A Nanobody on a Bacterial Thiamine-Binding Protein Domain: One Interface, Residue by Residue

Our target was a bacterial protein annotated as containing a thiamine-binding domain, and the sequence used may be one domain of a longer chain.

Target sequence: MKMIIELSVIPIGAGTSLSEYVADVMRVIESSGLKYESHSMGTNIECGWDDVTPLVRKCHEALRAKGVERISTTVRISERTDKPYTMEGKMKSLGEKLNIG

The site lay on two helical stretches of the target. The first ran through Glu20, Asp24, Arg27, Val28 and Ser31. The second carried Arg57, Lys58, Glu61, Ala62, Arg64, Ala65 and Lys66, with Gly67 in the loop just after it. It was a strongly charged surface, rich in Arg and Lys, with a few acidic residues and small greasy patches at Val28, Ala62 and Ala65.

The binder was a nanobody, a single antibody domain of 120 residues. Both chains are numbered sequentially from their first residue, not by an antibody scheme.

Starting binder: QVQLQESGGGLVQAGGSLRLSCAASGRTDGLSIMAWFRQTPGKEREFVAAIYLSDGLTLYADSVKGRLTISRGNAKNTVSLQMNVLKPDDTAVYYCAAREFPGSGEYRYWGQGTQVTVSS

In silico complex, binder last:
Amino acid sequence: MKMIIELSVIPIGAGTSLSEYVADVMRVIESSGLKYESHSMGTNIECGWDDVTPLVRKCHEALRAKGVERISTTVRISERTDKPYTMEGKMKSLGEKLNIG
Amino acid sequence: QVQLQESGGGLVQAGGSLRLSCAASGRTDGLSIMAWFRQTPGKEREFVAAIYLSDGLTLYADSVKGRLTISRGNAKNTVSLQMNVLKPDDTAVYYCAAREFPGSGEYRYWGQGTQVTVSS
Repeated sequence: MKMIIELSVIPIGAGTSLSEYVADVMRVIESSGLKYESHSMGTNIECGWDDVTPLVRKCHEALRAKGVERISTTVRISERTDKPYTMEGKMKSLGEKLNIG
Repeated sequence: QVQLQESGGGLVQAGGSLRLSCAASGRTDGLSIMAWFRQTPGKEREFVAAIYLSDGLTLYADSVKGRLTISRGNAKNTVSLQMNVLKPDDTAVYYCAAREFPGSGEYRYWGQGTQVTVSS
């Protein structure tokens, strides 16, 4: 696994039901067994290429199964092949550079 | 062609429990999700719960969380709805439904329904 993705799955027209659908998406992500961290703009997930499509499809299926008709999904992919790439390592590396100053 | 058969409905006192079952037969290889809906007279059919057949992940309407539990049964392509602490408001015809993936995008298959009546 050499990628961190930022996944945002947004039901369009959800109104007051938005929190329910966000919780459904988070349950799908948790069920994947992948390491993740949620934030205000979406969820960061450690994964490989073969994980991305099944995960996104499952998120969409969950919302569609409950009647959501319009979904906007963004996936930002950060890939690194020259050394191990984890959310913890990314933050540790940044902290080391900041401490040099 | 998929056929869905519900069972387990009936009359129960408020506070009681009931277990519904649904079995899918026929060409079931493409089914991804099985679900329960319910309908009271004069109202639209409402989503109750769903389960992924592949790994058992569950989805619930907020109105039933904590009281109704969907699970996969012992037999392939069988699901159950355990209904606890039943209220008169739970009185409805309960329908089993199934979705395919990839497929038409909606619940393509429906059972005939089973009546649940909760007396006060």

In the starting model, the binder's CDR1 residue Ser32 hydrogen-bonded to the target's Glu61. In CDR2, Tyr52 lay over Lys58, Glu61 and Ala62, and its side chain hydrogen-bonded to the backbone of Lys58 and Ala62. Asp55 formed a salt bridge with Lys58, Leu57 sat against Val28 and Ser31, and Leu59 rested on Asp24 and Ala62. In CDR3, Arg99 lay along Arg64 and Ala65, Phe101 covered Arg57 and Glu61, and Tyr107 met Ala65. Framework residues Phe47, Tyr60 and Asp62 touched the edges of the site.

The structures and the binding effects were both computed by a model; nothing here was measured in a laboratory. Each trial was compared with the reference, meaning the best design up to that point.

Trial 1. The change was Leu57Phe, in CDR2. The binder's Leu57 packed against the target's Val28 and Ser31. Predicted binding was strongly reduced, and the reference stayed as it was. The model gave no reliable placement for Phe57, so its contacts can't be described. Phe is bulkier than Leu and carries a flat ring, which may not suit this small patch.

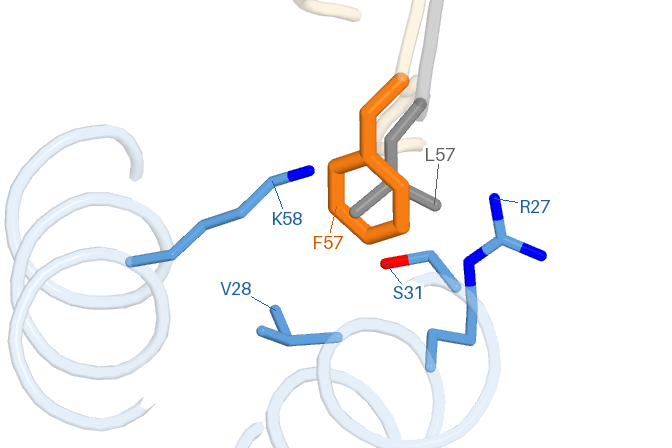
Close-up of Leu57Phe, with the old side chain in gray, the new one in orange and the target's Arg27, Val28, Ser31 and Lys58 in blue. Only one of the repeated predictions is pictured each time, with dashes for its possible hydrogen bonds; the discussion ignores those that don't recur across predictions.

Trial 2. Next came Ser32Asn in CDR1. The binder's Ser32 hydrogen-bonded to the target's Glu61. The change was predicted to be severely damaging, so Ser32 was kept. Asn32 had no dependable position in the model. Since Asn is also polar and can hydrogen-bond, its larger size is a likelier problem than its chemistry, though that is only an inference.

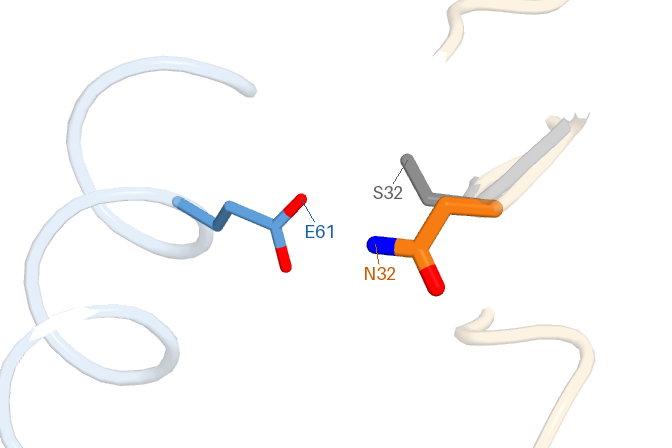
Close-up of Ser32Asn near the target's Glu61, with the variant laid onto the earlier design's pose.

Trial 3. Two CDR2 changes were made together: Tyr52Trp + Leu57Tyr. Tyr52 lay across the target's Lys58, Glu61 and Ala62 and hydrogen-bonded to the backbone of Lys58 and Ala62, while Leu57 contacted Val28 and Ser31. The calculation strongly disfavored the pair, and the reference held. Neither new residue was placed with confidence. Both changes added bulk, which may have crowded the site, but the trial can't say which one cost more.

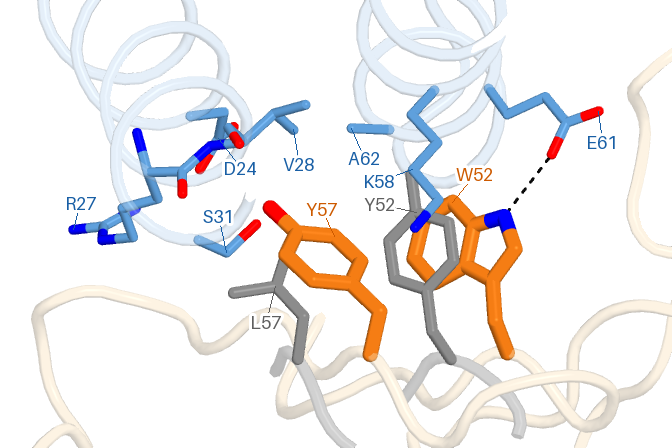
Close-up of Tyr52Trp + Leu57Tyr with the target's Asp24, Arg27, Val28, Ser31, Lys58, Glu61 and Ala62.

Trial 4. The changes were Asp55Trp + Leu59His, again in CDR2. The binder's Asp55 formed a salt bridge with the target's Lys58, and Leu59 packed on Asp24 and Ala62. The double variant was predicted to bind far worse, and it was dropped. Its new contacts could not be resolved. Trp has no charge to offer Lys58, so losing that pairing may be part of the cost.

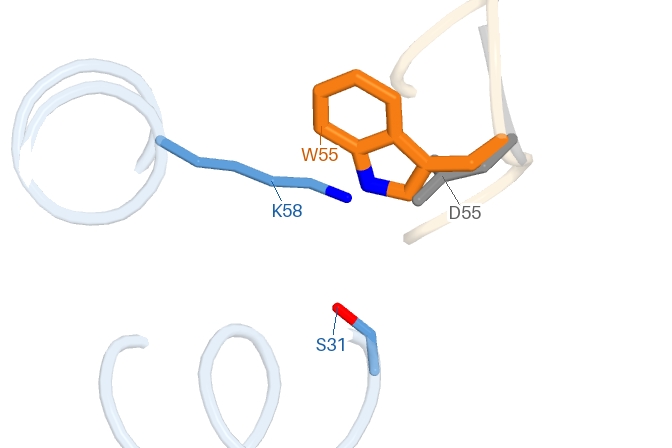
Close-up of Asp55Trp with the target's Ser31 and Lys58, the variant laid onto the earlier design's pose.

Trial 5. Here the pair was Asp55Arg + Leu57Gly. It replaced the salt bridge to the target's Lys58 and the packing on Val28 and Ser31. A large loss of affinity was expected, and the reference was unchanged. Once more the model did not settle on a position for either residue. Arg55 would bring a positive charge towards a positive Lys58, a likely source of repulsion, while Gly57 has no side chain to pack. The two effects were not separated.

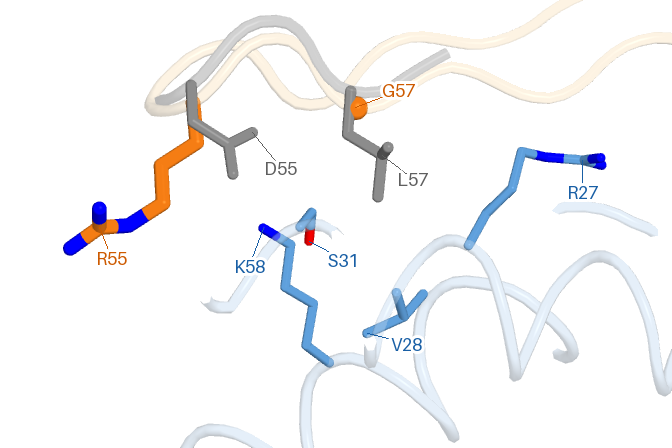
Close-up of Leu57Gly + Asp55Arg with the target's Arg27, Val28, Ser31 and Lys58, the variant laid onto the earlier design's pose.

Trial 6. Attention moved to CDR3 with Arg99Ser + Phe101Met. The binder's Arg99 lay against the target's Arg64 and Ala65, and Phe101 against Arg57 and Glu61. Predicted binding was reduced, though less drastically than in the trials before it, and both original residues stayed. No trustworthy contacts were modelled for the new pair. Ser is small and polar, so it probably offers Ala65 little to pack against; the share due to Met101 is unknown.

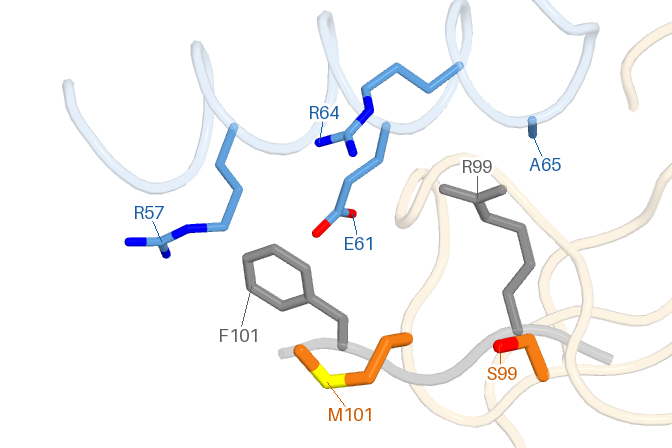
Close-up of Arg99Ser + Phe101Met with the target's Arg57, Glu61, Arg64 and Ala65.

Trial 7. The changes were Gly30Ser in CDR1 + Tyr52Phe in CDR2. Gly30 made no steady contact with the target. Tyr52 packed on the target's Lys58, Glu61 and Ala62, and its side chain hydrogen-bonded to the backbone of Lys58 and Ala62. Predicted binding was improved, and this double variant became the reference. Phe52 kept all three packing contacts without the hydrogen bonds, and the binder's Leu59 now also reached Lys66. Perhaps the ring's greasy contact matters more here than the hydroxyl, but Ser30, still without a contact, came along too, so the credit can't be assigned.

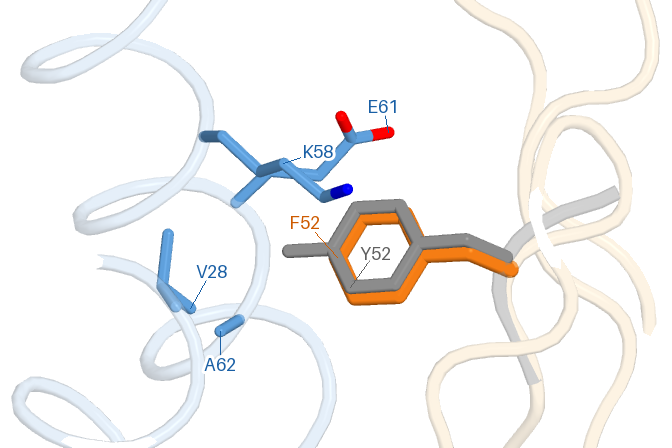
Close-up of Tyr52Phe with the target's Val28, Lys58, Glu61 and Ala62.

Trial 8. From the new reference, the changes were Phe52Trp + Gly105Glu. The binder's Phe52 packed on the target's Lys58, Glu61 and Ala62, and Gly105 in CDR3 made a backbone hydrogen bond to Arg64. The pair was predicted to bind worse and was not carried forward. Trp52 kept the packing and even gained a hydrogen bond to Glu61. Glu105, however, had only a marginal contact with Arg64, and Leu59 lost its contact with Lys66. The lost backbone hydrogen bond may explain part of the decline.

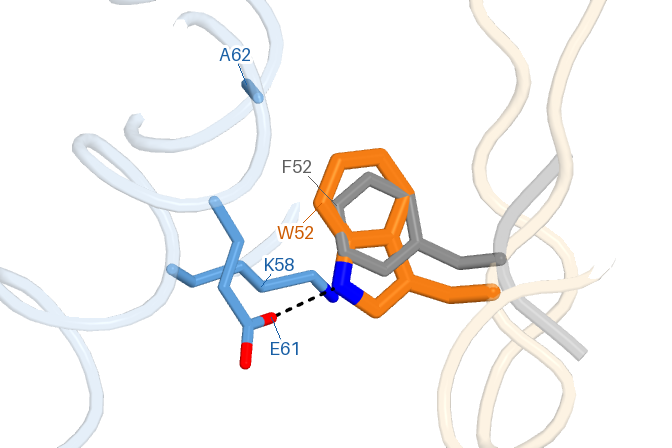
Close-up of Phe52Trp with the target's Lys58, Glu61 and Ala62.

Trial 9. Next were Ile33Tyr in CDR1 + Tyr107Trp in CDR3. In the reference, the binder's Ile33 packed on the target's Glu61 and Ala65, while Tyr107 packed on Ala65 and hydrogen-bonded to its backbone through the side chain. The combination was disfavored by a wide margin, and the reference stood. Neither new side chain had a well-defined place. Both are larger than the ones they replaced, so crowding around Ala65 is plausible.

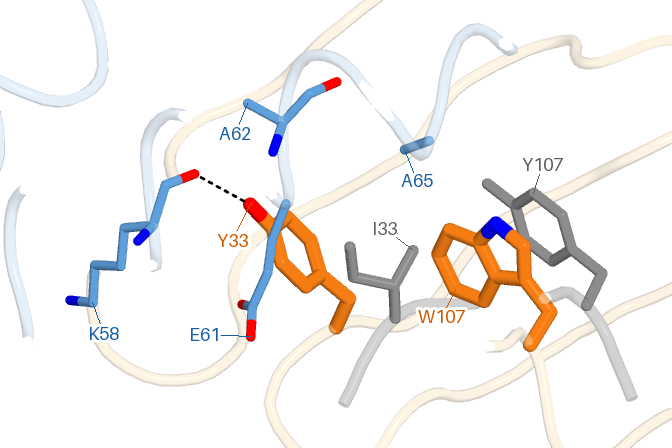
Close-up of Ile33Tyr + Tyr107Trp with the target's Lys58, Glu61, Ala62 and Ala65.

Trial 10. Position 33 was then changed alone, Ile33Val. The binder's Ile33 touched the target's Glu61 and Ala65. The change was expected to reduce affinity, a plain loss but not among the largest, and Ile33 remained. Val33 made no steady contact with the target. Val is slightly smaller than Ile, which fits the lost packing.

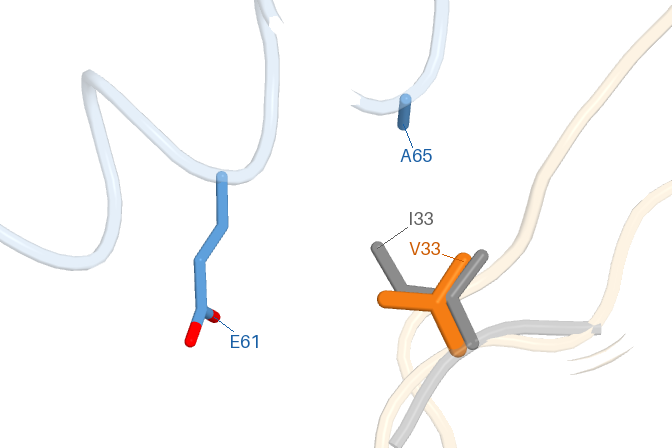
Close-up of Ile33Val with the target's Glu61 and Ala65.

Trial 11. Two greasy CDR2 residues became polar: Phe52Asn + Leu59Glu. Phe52 packed on the target's Lys58, Glu61 and Ala62, and Leu59 on Asp24, Ala62 and Lys66. The result was predicted to be heavily damaging, and neither change was retained. The model could not place Asn52 or Glu59 reliably. Swapping two greasy side chains for polar ones probably gave up packing, most clearly at Ala62, which both had shared.

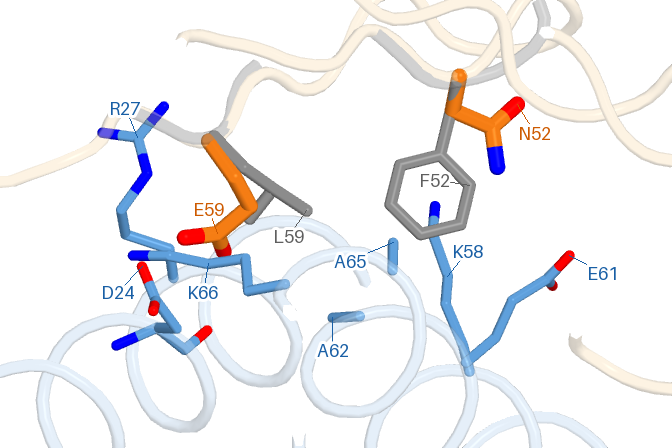
Close-up of Leu59Glu + Phe52Asn with the target's Asp24, Arg27, Lys58, Glu61, Ala62, Ala65 and Lys66, the variant laid onto the earlier design's pose.

Trial 12. This single change, Asp55Asn, was a narrow one: Asn is close to Asp in size but carries no charge. The binder's Asp55 formed the salt bridge with the target's Lys58. Predicted binding fell sharply, and Asp55 stayed. Asn55 was not confidently positioned. With size nearly constant, the missing negative charge is the simplest explanation.

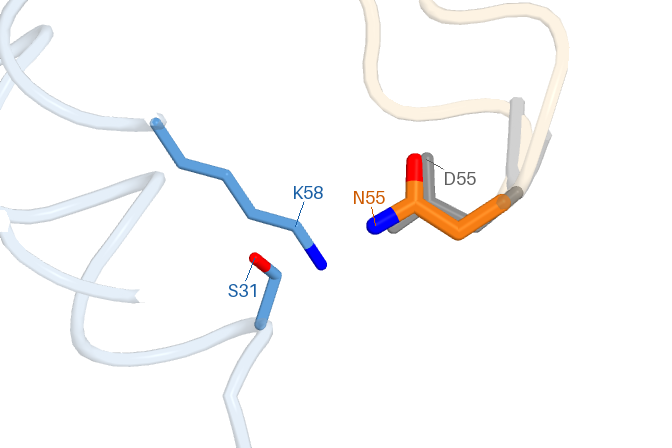
Close-up of Asp55Asn with the target's Ser31 and Lys58.

Trial 13. The changes were Phe52Val + Leu57Ile. Phe52 covered the target's Lys58, Glu61 and Ala62, and in this reference Leu57 packed on Arg27, Val28 and Ser31. Although both replacements were greasy, the pair was predicted to bind much worse and was set aside. No clear contacts emerged for either. Val is smaller than Phe and has no ring, so it may cover less of the surface; the effect of Ile57 can't be told apart.

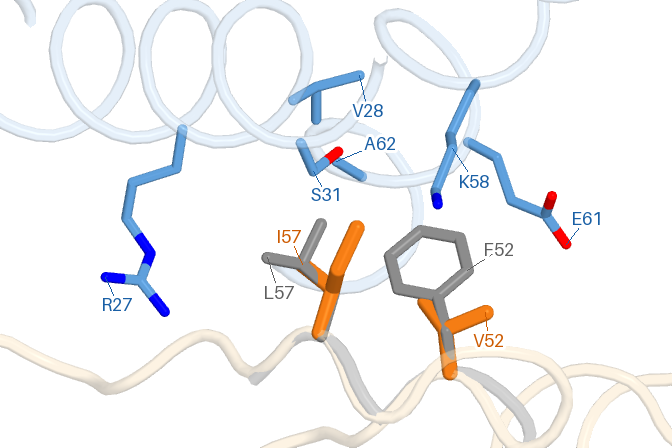
Close-up of Leu57Ile + Phe52Val with the target's Arg27, Val28, Ser31, Lys58, Glu61 and Ala62, the variant laid onto the earlier design's pose.

Trial 14. Asp55Pro + Phe101Leu came next, one change in CDR2 and one in CDR3. Asp55 held its salt bridge to the target's Lys58, and Phe101 packed on Arg57 and Glu61. The calculation disfavored the pair strongly, leaving the reference in place. Where the new residues would sit remained uncertain. Pro cannot supply the negative charge that faced Lys58, a likely part of the loss, whatever Leu101 added.

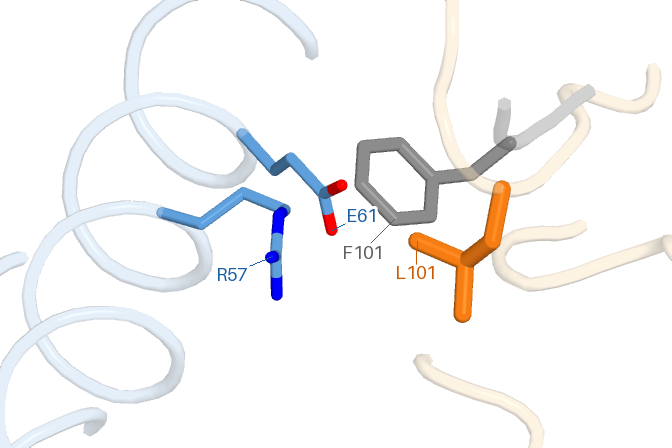
Close-up of Phe101Leu with the target's Arg57 and Glu61.

Trial 15. The changes were Thr58Val + Leu59Ala. The binder's Thr58 made only a fleeting contact with the target's Arg27, while Leu59 packed on Asp24, Ala62 and Lys66. Affinity was expected to drop severely, and both changes were discarded. The new contacts were again undefined. Ala is much shorter than Leu and probably leaves that packing unfilled, though Val58 may have contributed.

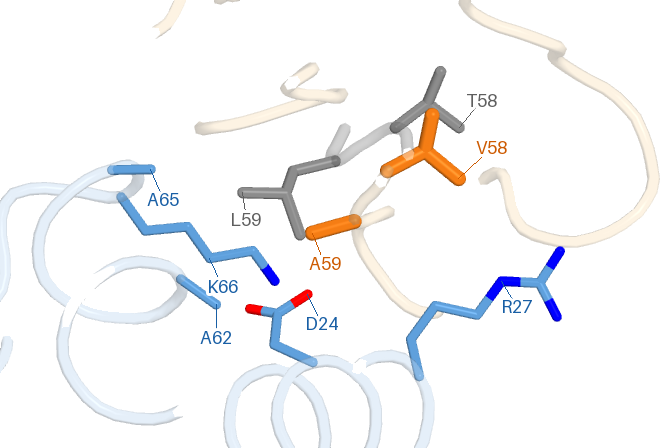
Close-up of Leu59Ala + Thr58Val with the target's Asp24, Arg27, Ala62, Ala65 and Lys66.

Trial 16. Two CDR3 residues became acidic: Gly103Asp + Tyr107Asp. Gly103 had no steady contact. Tyr107 packed on the target's Ala65 and hydrogen-bonded to its backbone. The pair was predicted to be advantageous, and it became the new reference. Asp107 formed a salt bridge with the target's Arg64, and the side chain of the binder's Arg108 gained a hydrogen bond to the backbone of that same residue. There were losses too: Ile33 no longer packed on Glu61, Leu59 left Lys66, and Gly105 gave up its backbone hydrogen bond to Arg64. Opposite charges meeting at Arg64 may account for the gain, but Asp103, which touched nothing, was not tested separately.

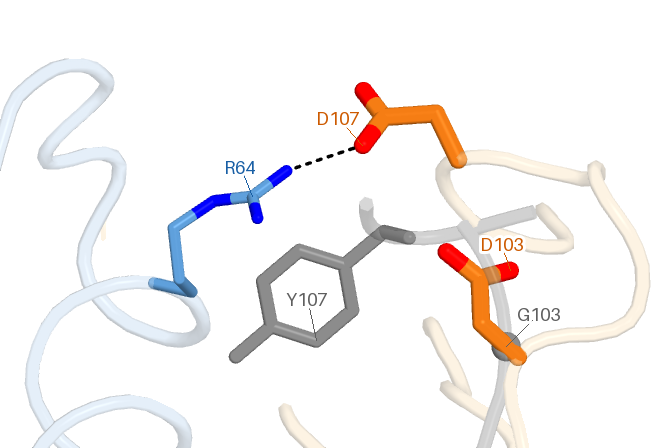
Close-up of Tyr107Asp + Gly103Asp with the target's Arg64, the old binder laid onto the new pose.

Trial 17. With that reference, the changes were Thr58Lys + Leu59His. Thr58 now made a backbone hydrogen bond to the target's Arg27, and Leu59 packed on Asp24 and Ala62. The pair was predicted to bind far worse, and the reference was kept. Neither residue's new position could be trusted. Lys58 would add positive charge near the target's Arg27, which may be unfavorable, but His59 could equally be responsible.

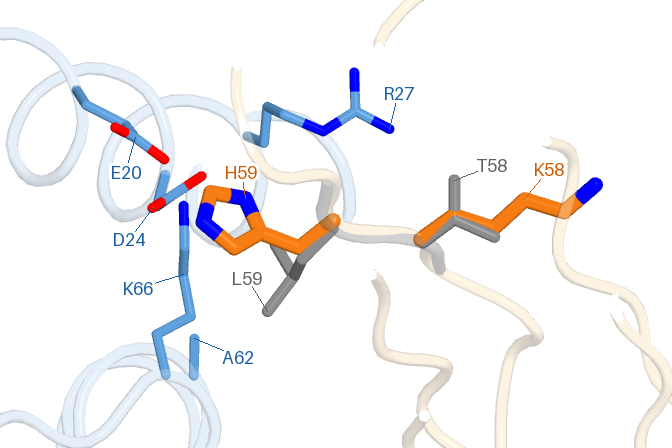
Close-up of Leu59His + Thr58Lys with the target's Glu20, Asp24, Arg27, Ala62 and Lys66, the variant laid onto the earlier design's pose.

Trial 18. The changes were Phe52His + Leu59Arg. Phe52 packed on the target's Lys58, Glu61 and Ala62, and Leu59 on Asp24 and Ala62. Predicted binding was greatly reduced, so neither was adopted. This time the model placed the binder differently on the target. His52 hydrogen-bonded to Glu6 and packed on Met41. Arg59 packed on Leu18, Ser40 and Met41, and hydrogen-bonded to Tyr21 and to the backbone of Ser40 and Met41. New contacts were plentiful, yet the original site was lost. Replacing two greasy anchors with polar side chains may have loosened the hold on it.

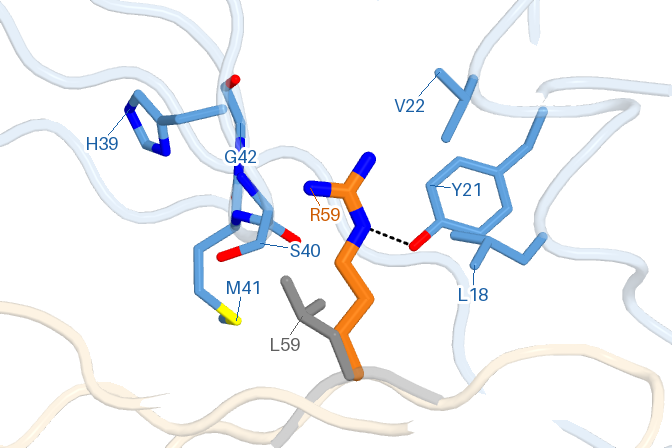
Close-up of Leu59Arg with the target's Leu18, Tyr21, Val22, His39, Ser40, Met41 and Gly42, the old binder laid onto the new pose.

Trial 19. The change was Arg99Leu, alone, in CDR3. In the reference, the binder's Arg99 packed on the target's Arg64, placing two positive charges close together. The change was favored by the calculation, and Leu99 was carried forward. Leu99 packed on Ala65 instead. Around it, Ile33 regained Glu61, Phe101 shifted from Arg57 to Arg64, and the binder's Glu106 formed a salt bridge with Arg64. Removing a like charge from beside Arg64 is a reasonable explanation.

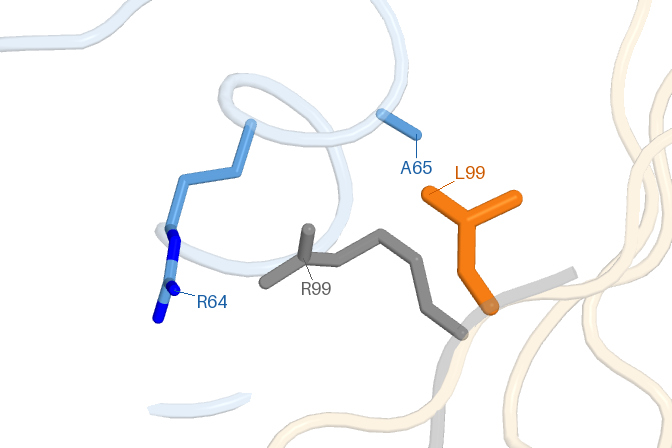
Close-up of Arg99Leu with the target's Arg64 and Ala65.

That last variant was the overall best. It differed from the starting binder by Gly30Ser, Tyr52Phe, Arg99Leu, Gly103Asp and Tyr107Asp, and was predicted to bind far better than the start.

Final binder: QVQLQESGGGLVQAGGSLRLSCAASGRTDSLSIMAWFRQTPGKEREFVAAIFLSDGLTLYADSVKGRLTISRGNAKNTVSLQMNVLKPDDTAVYYCAALEFPDSGEDRYWGQGTQVTVSS

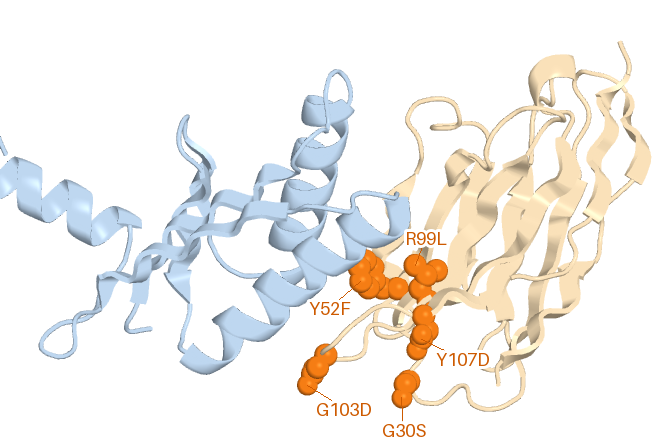
The whole final complex, with the target in pale blue, the binder in pale orange and the side chains that differ from the start as orange spheres.

What, then, does this target want from a binder? The predictions favor a negative charge facing the target's Lys58. Asp55 supplied it, and Trp, Arg, Asn and Pro all did much worse there; Asn, tested alone, points most directly to the charge.

Beside it, they favor Leu57 against Val28 and Ser31. Phe alone was strongly disfavored, and Tyr, Gly and Ile failed in pairs. Leu59 also looks worth keeping over Asp24 and Ala62: His, Glu, Ala and Arg all fared badly, though always with a second change. Thr58 was only altered alongside Leu59, so its own importance is unsettled.

At position 52, a flat greasy ring over Lys58, Glu61 and Ala62 seems best, with Phe in the final design. Trp appeared only in losing pairs, and Asn, Val and His in heavily losing ones. In CDR1, Ser32 near Glu61 did not tolerate Asn, and Ile33 was better than the slightly smaller Val.

Around Arg64 and Ala65, the predictions favor a greasy Leu99 and acidic groups, with no extra positive charge. Asp107 paired with Arg64 when it was introduced, and Glu106 does so in the final model. An acid is not welcome everywhere, however: Glu105 came with a weaker result, and Gly105 makes a backbone hydrogen bond to Arg64 in the final model. Phe101 is best left alone for now, since Met and Leu appeared only in losing pairs.

Ser30 and Asp103 arrived with winning partners but touched nothing, so their value remains open. The framework contacts were never varied. In short, the predictions favor keeping Asp55 and the greasy CDR2 contacts, matching charge at Arg64, and avoiding bulk at position 57 and positive charge near Lys58 and Arg64.